# Reading a Minibinder's Interface with an ACT Domain

An aspartate sits on a loop of our target, an ACT domain-containing protein from Actinomycetes, where it meets both an arginine and a tyrosine of a 66-residue minibinder. A target helix and neighbouring strands complete the site, facing the binder's second and third helices.

Target sequence: MTGDLVMAARNRVLGSRGPRESRYAQLPVLPIGSVSTRYYVSIHVADKPGVLSTVAAEFAKRDISIAEVRQEGVADEGGHPIGARIVVITHRATDAALSDTVAALADLDVVKRVASVLRLEGTAE

Starting binder: MSAREIARELRRDFRRALRRSSRDEAFGVFLDFADLLMERIPPSERRFVYRAQNEFFEILRRWLNQ

Here is the predicted structure of the unmutated complex.
């Protein structure tokens, strides 16, 4: 993502009126890494005790508060458990802190992959 | 003891532990009980464990928003 858009695809203007798209004031452009939003992160992990704590610790190391956690099992064709999917929704975090967190998650032995990372700019409401 | 009975027992204990915790400690309490669910319920019941962990997280969320 280029650093040219603080308000990505959202048509948002804060304070007085100007372009954002539409209703936004002329906000200073921040470096992409300092922009702060909520995030949705989907992670495929090993089916073991302690994995959730290990994942949560990576967010905590970068001062990212977790707003929601959801887990579901993943099974093979025979119904045997082969792993889990963890979904984390964060409170506001900077792009830099989240990017560092995702990189660290990807290096954990218990993490098979980080499947998706999505910015949530109020679209959940 | 069935998975359902284990989860019911742990839910009662979890609610009690939350009442005694500070807001700063509460997420850690949840993580401890999420691990207990994984440890005490047989691996054959993993789908139930994940549903129970999701339920416990919802209990935490409501408790934090009181």
């Amino acid at each position: 993502m280029t650093g040219d858009l603080v308000m990505a695809a959202r048509n948002r203007v804060l304070g007085s009126r100007g372009p954002r798209e539409s209703r936004y004031a002329q906000l200073p452009v921040l470096p992409i890494g300092s922009v702060s939003t909520r995030y949705y992160v989907s992670i495929h992990v090993a089916d073991k005790p302690g994995v959730l704590s290990t994942v949560a610790a990576e967010f905590a190391k970068r001062d990212i508060s977790i707003a929601e956690v959801r887990q579901e099992g993943v099974a093979d064709e025979g119904g045997h458990p082969i792993g889990a999917r963890i979904v984390v929704i964060t409170h506001r975090a900077t792009d830099a802190a989240l990017s560092d967190t995702v990189a660290a998650l990807a290096d954990l032995d218990v993490v098979k992959r980080v499947a998706s990372v999505l910015r949530l700019e109020g679209t959940a409401e | 003891m069935s998975a359902r009975e284990i989860a019911r027992e742990l839910r009662r204990d979890f609610r009690r532990a939350l009442r005694r915790s500070s807001r700063d400690e509460a997420f850690g309490v949840f993580l401890d009980f999420a691990d207990l669910l994984m440890e005490r319920i047989p691996p054959s019941e993993r789908r139930f464990v994940y549903r129970a962990q999701n339920e416990f997280f919802e209990i935490l969320r409501r408790w934090l928003n009181q």

All structures and outcomes here are computed, and none has been confirmed by experiment. Mutations are always in the binder, and each design is built from and compared with the reference, the best design so far.

## Design 1

Q: How does W63F look for binding?

A: Unremarkable, with predicted binding about the same. Neither ring makes steady contact with the target from this spot on helix 3, so the starting binder remains the reference.

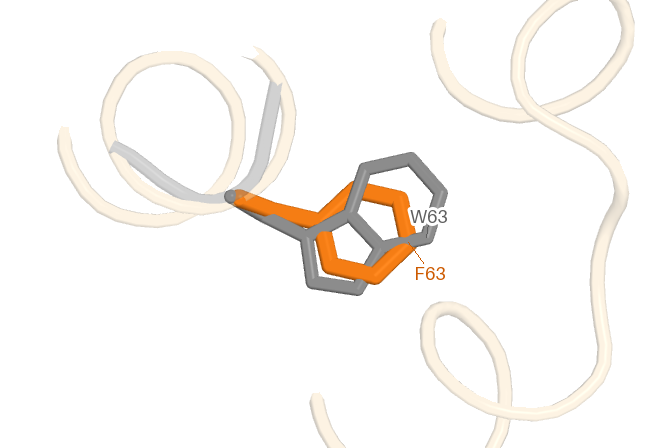
W63F, with the old binder laid onto the new pose, the old side chain gray and the new orange; target residues, otherwise blue, are too distant to appear. Each close-up shows one of several predicted models, with close polar atoms joined by dashes; the discussion ignores those that don't recur across predictions.

## Design 2

Q: True or false: E39I with R47N makes a weaker binder.

A: False; it is predicted to bind more strongly. On helix 2, I39 rests against target P49 as the glutamate did, and a nonpolar side chain may suit the proline ring better. On helix 3, N47 grazes target G73, where R47 had no steady contact. The credit cannot be divided, and both mutations enter the reference.

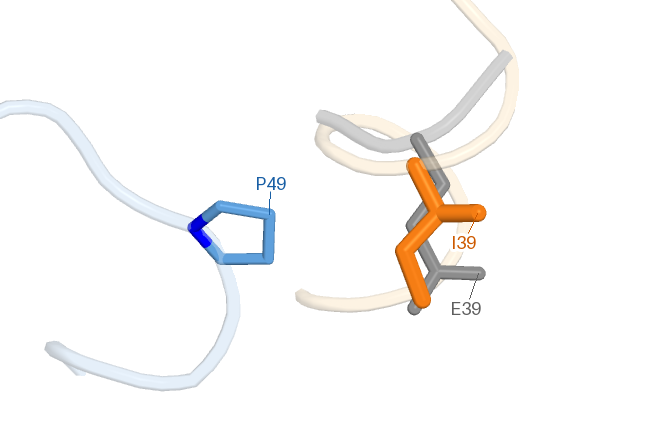
E39I beside target P49.

## Design 3

Q: Would R61K make the binder better?

A: Probably, yes. This helix 3 lysine keeps the arginine's salt bridge to target E68 and also lies against that residue, suggesting a closer fit with the same charge. K61 is carried forward.

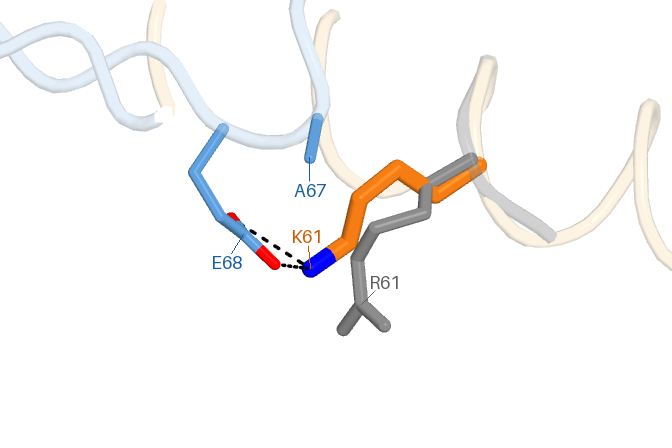
R61K with target A67 and E68.

## Design 4

Q: How would binding shift if the binder took on R46F and N47I?

A: It is predicted to weaken greatly, and no reliable pose emerges. On helix 3, R46 forms a salt bridge with target D47 and hydrogen-bonds to its backbone; a phenyl ring can do neither. That loss probably outweighs any change in N47's faint contact with target G73.

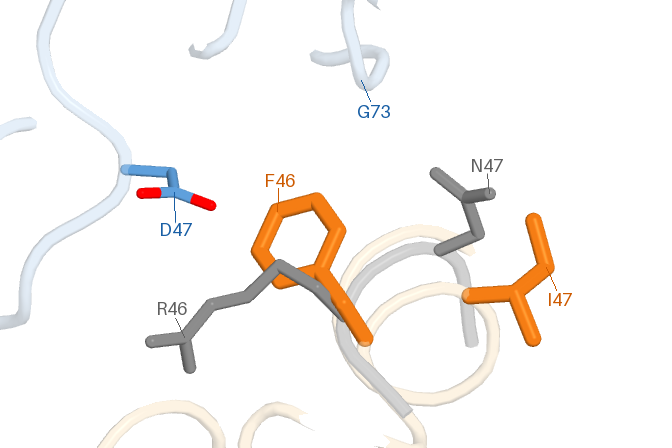
R46F and N47I laid onto the reference pose, with target D47 and G73.

## Design 5

Q: Does K61N improve recognition of the target?

A: No, predicted recognition worsens sharply. The short, neutral asparagine loses the salt bridge to target E68 and only brushes A67 and E68. Binder R46 also loses its hydrogen bond to the target D47 backbone. Position 61 appears to need reach and positive charge.

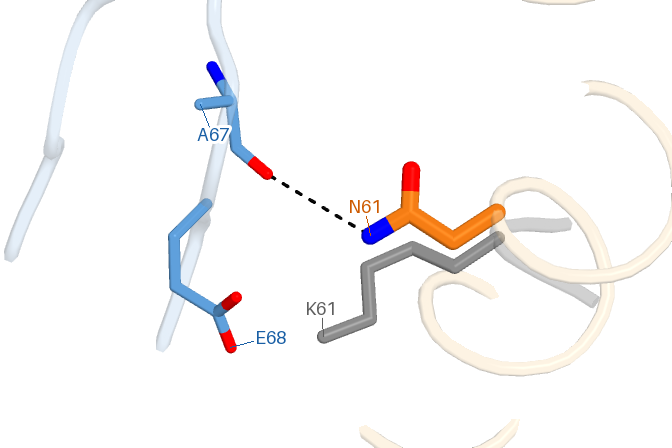
K61N with target A67 and E68.

## Design 6

Q: Consider F30M with F57D. Worth it?

A: Probably not; binding is predicted to fall steeply. On helix 2, M30 gives up the ring's contact with target L52. On helix 3, F57 lay along target A67, E68 and V69; D57 touches V69 and hydrogen-bonds to its backbone, but brings a negative charge near E68, probably causing repulsion. The pose shifts, costing binder R46 its backbone hydrogen bond and K61 its packing.

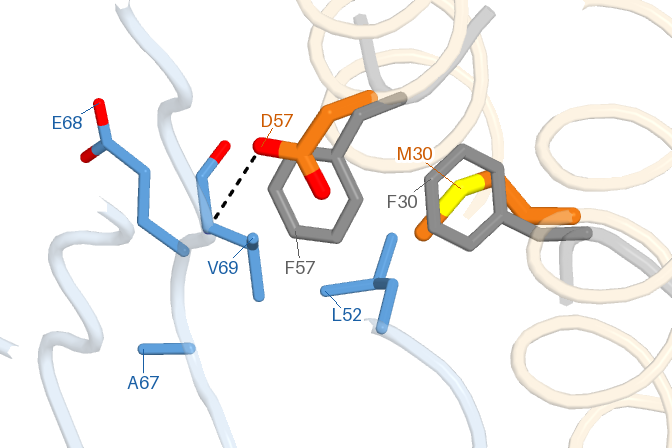
F57D and F30M with target L52, A67, E68 and V69.

## Design 7

Q: How do L31A and Y50G look for binding?

A: Poor; predicted binding deteriorates badly, with no dependable pose. In the reference, L31 on helix 2 covers target L52, S53 and A56, while Y50 on helix 3 spans target Q71, E72, G73 and A84. Shrinking both presumably strips away much of that packing, and glycine may also loosen the helix.

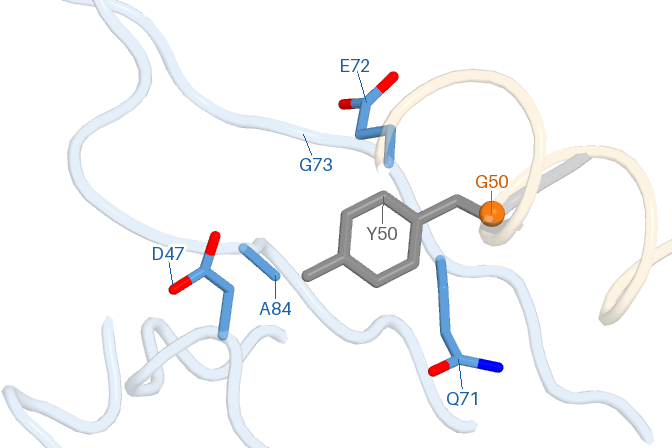
Y50G laid onto the reference pose, with target D47, Q71, E72, G73 and A84.

## Design 8

Q: True or false: M38Q with F57W makes a weaker binder.

A: True, it is predicted to be much weaker. Yet Q38 on helix 2 keeps methionine's contacts with target K48 and P49 and adds a hydrogen bond to D47. W57 likewise keeps its strand contacts and hydrogen-bonds to target E68. Binder R46 loses its bond to the target D47 backbone, but the contacts do not readily explain so large a drop.

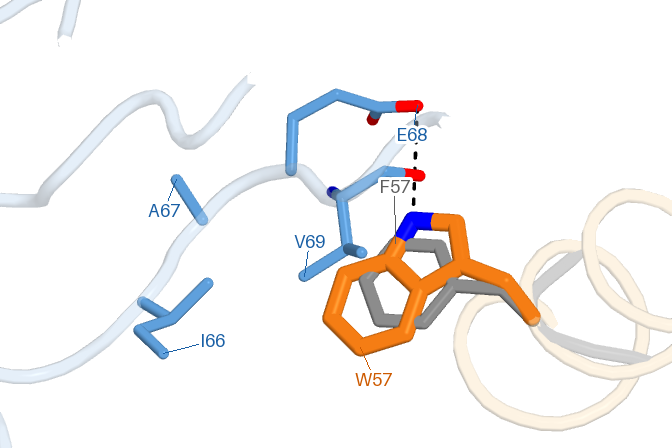
F57W, with the old binder laid onto the new pose, beside target I66, A67, E68 and V69.

## Design 9

Q: Would F27D and N54T make the binder better?

A: Probably not; it looks far worse and cannot be placed with confidence. F27 on helix 2 sits against target A56 and I66, a nonpolar patch unlikely to welcome aspartate. N54 on helix 3 touches target R70 and hydrogen-bonds to the Q71 backbone, which threonine may not reach. Either mutation could be responsible.

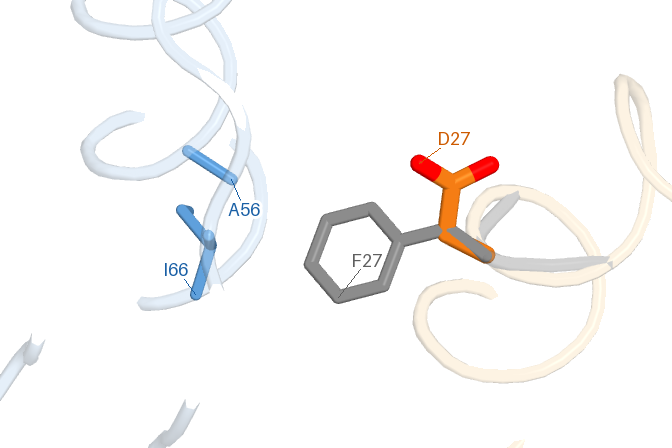
F27D laid onto the reference pose, with target A56 and I66.

## Design 10

Q: How would binding shift with D35M?

A: It is expected to weaken greatly, and the pose becomes uncertain. D35 on helix 2 accepts a hydrogen bond from the backbone of target G50. Methionine is a poor acceptor, so this lone mutation suggests that the bond helps anchor the binder to the loop.

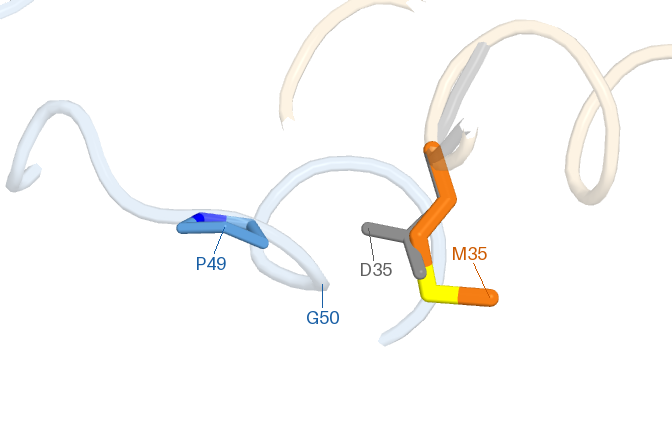
D35M laid onto the reference pose, with target P49 and G50.

## Design 11

Q: Does Y50R confer improved recognition?

A: No, predicted recognition is far worse, with no trustworthy pose. Arginine might seem a partner for target D47 or E72, but it probably cannot replace the broad ring lying across target Q71, E72, G73 and A84.

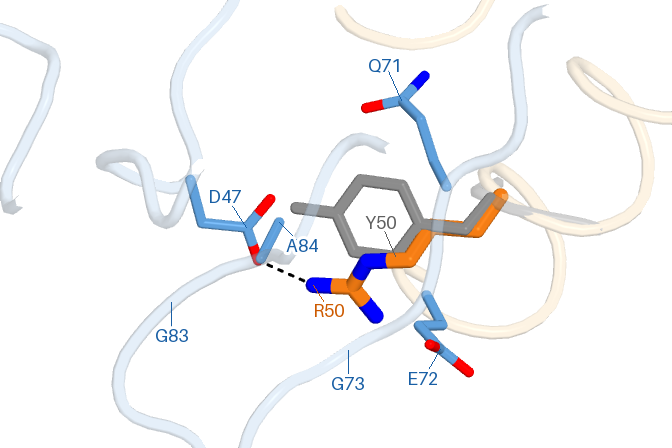
Y50R with target D47, Q71, E72, G73, G83 and A84.

## Design 12

Q: Suppose we make F57M. Worth it?

A: Probably, yes; a gain in binding is predicted. Methionine keeps contact with target E68 and V69 but leaves A67. Binder F27 trades target A56 for V69, binder L31 leaves target S53, and binder E58 gains a salt bridge to target R70. A flexible nonpolar chain may let the helices settle better than a rigid ring or a charge does. M57 joins the reference.

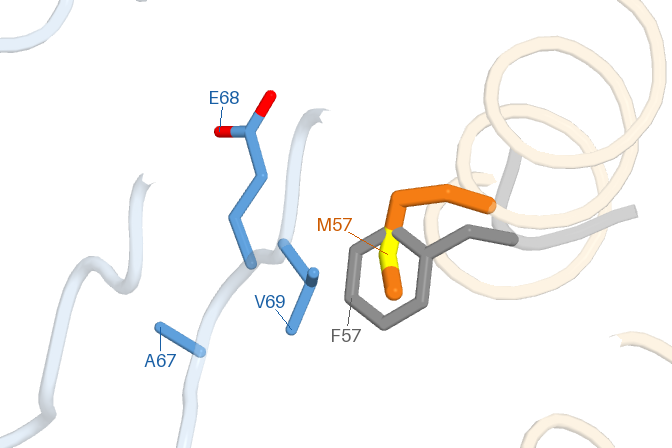
F57M with target A67, E68 and V69.

## Design 13

Q: How do M38V and I39L look for binding?

A: Poor; modelled binding deteriorates markedly. V38 retains target P49 but loses K48, and L39 only skims P49, against which isoleucine sat. Both remain nonpolar, so length and branching seem to matter along this loop.

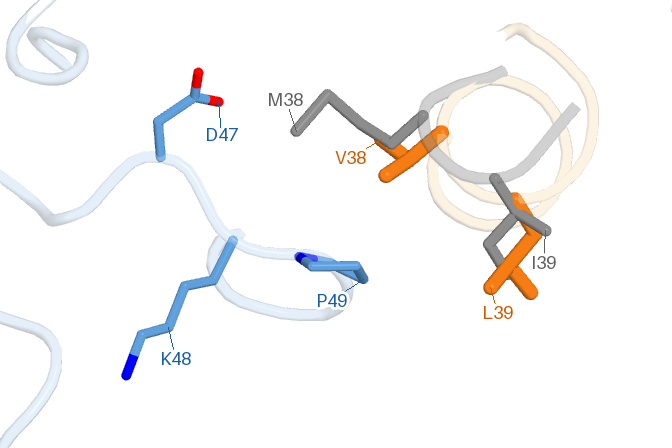
M38V and I39L with target D47, K48 and P49.

## Design 14

Q: True or false: N65A makes a weaker binder.

A: False; predicted binding hardly shifts. Near the end of helix 3, neither residue steadily engages the target. The reference keeps N65.

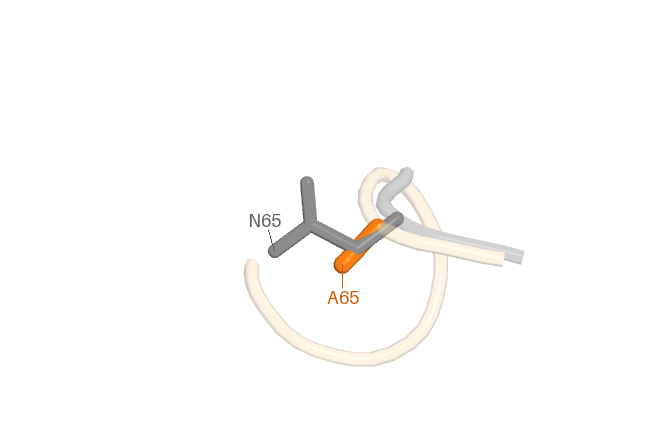
N65A, with no target residue near enough to draw.

## Design 15

Q: Would D32K and R40N make the binder better?

A: Probably not; it looks much worse. Neither helix 2 position has a steady target contact before or after, so direct contacts offer no explanation. The effect may be indirect: the pose moves, binder Y50 leaves target A84, and binder Q53 loses its hydrogen bond to target Q71.

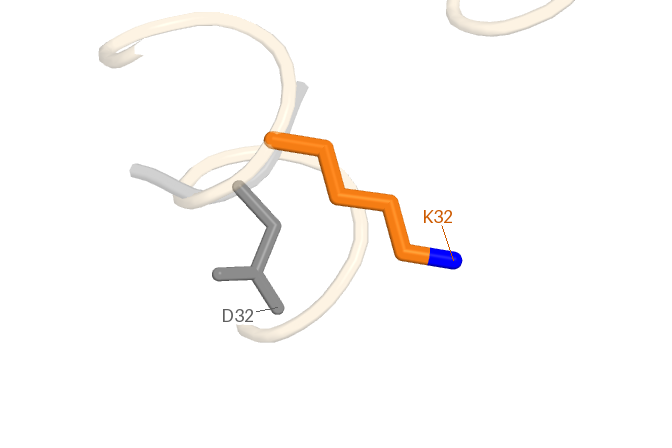
D32K, with the old binder laid onto the new pose and no target residue near enough to draw.

## Design 16

Q: How would binding shift with R46N and E58Q?

A: It is predicted to weaken substantially. On helix 3, N46 exchanges a salt bridge to target D47 for a hydrogen bond. Q58 removes a like charge near target E68 and hydrogen-bonds to it, but forfeits the salt bridge to target R70. The pose shifts, parting binder F27 from target V69 and binder N54 from R70. Neutral hydrogen bonds appear to be poor substitutes for these charge pairs.

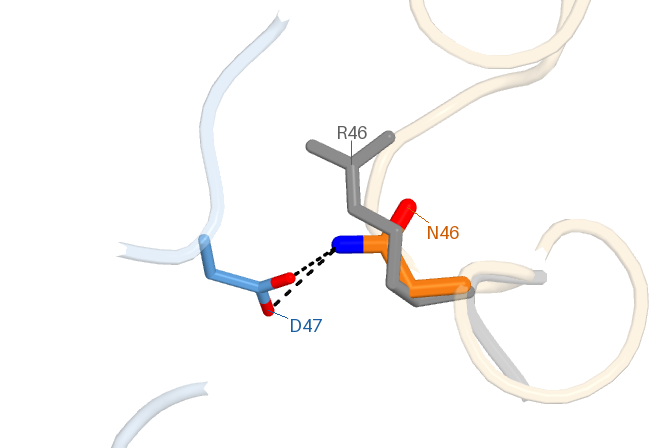
R46N beside target D47.

## Design 17

Q: Do D35T and R46L improve recognition?

A: No, computed recognition worsens greatly, leaving no convincing pose. Leucine cannot form arginine's salt bridge to target D47, and threonine may miss aspartate's hydrogen bond to the target G50 backbone. Their separate costs are unknown.

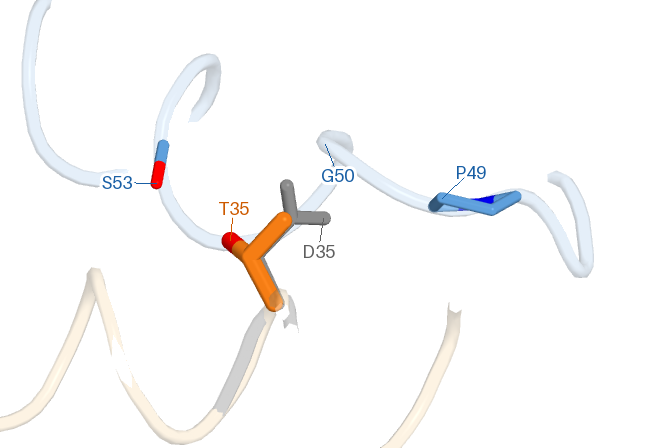
D35T laid onto the reference pose, with target P49, G50 and S53.

## What the target wants

The best binder is design 12, which carries E39I, R47N, F57M and R61K. Its modelled interface is confident, and it is predicted to bind far better than the start.

Final binder: MSAREIARELRRDFRRALRRSSRDEAFGVFLDFADLLMIRIPPSERNFVYRAQNEFMEILKRWLNQ

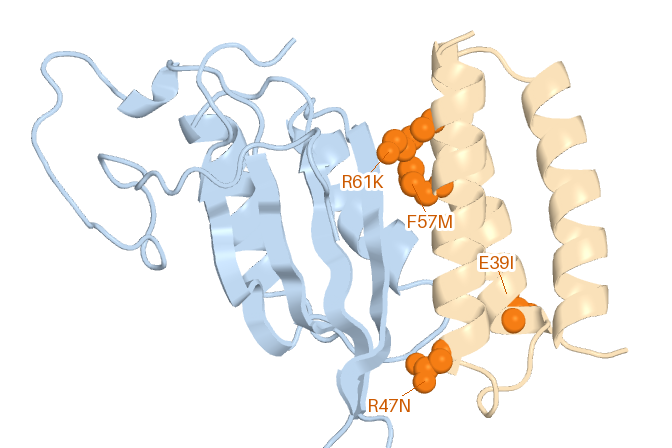
The final complex, with the target pale blue, the binder pale orange and side chains that differ from the start as orange spheres.

At the target's D47–G50 loop, the predictions favor binder R46 pairing with D47, D35 accepting a hydrogen bond from the G50 backbone, and nonpolar M38 and I39 against P49. Binder F27, F30 and L31 supply hydrophobic cover for target L52, A56, I66 and V69.

Along the strands, they favor the binder's aromatic Y50, flexible nonpolar M57, and positive K61 opposite target E68. Binder Q53 and N54 hydrogen-bond to target Q71, and binder E58 pairs with target R70. The evidence is cleanest for binder positions 35, 50, 57 and 61, which are each mutated alone.

The predictions argue against neutralizing the salt bridges, shrinking the large packing residues, or placing aspartate against nonpolar surface or beside target E68. They also caution against assuming that an extra hydrogen bond helps, or that a position without contacts is free to change.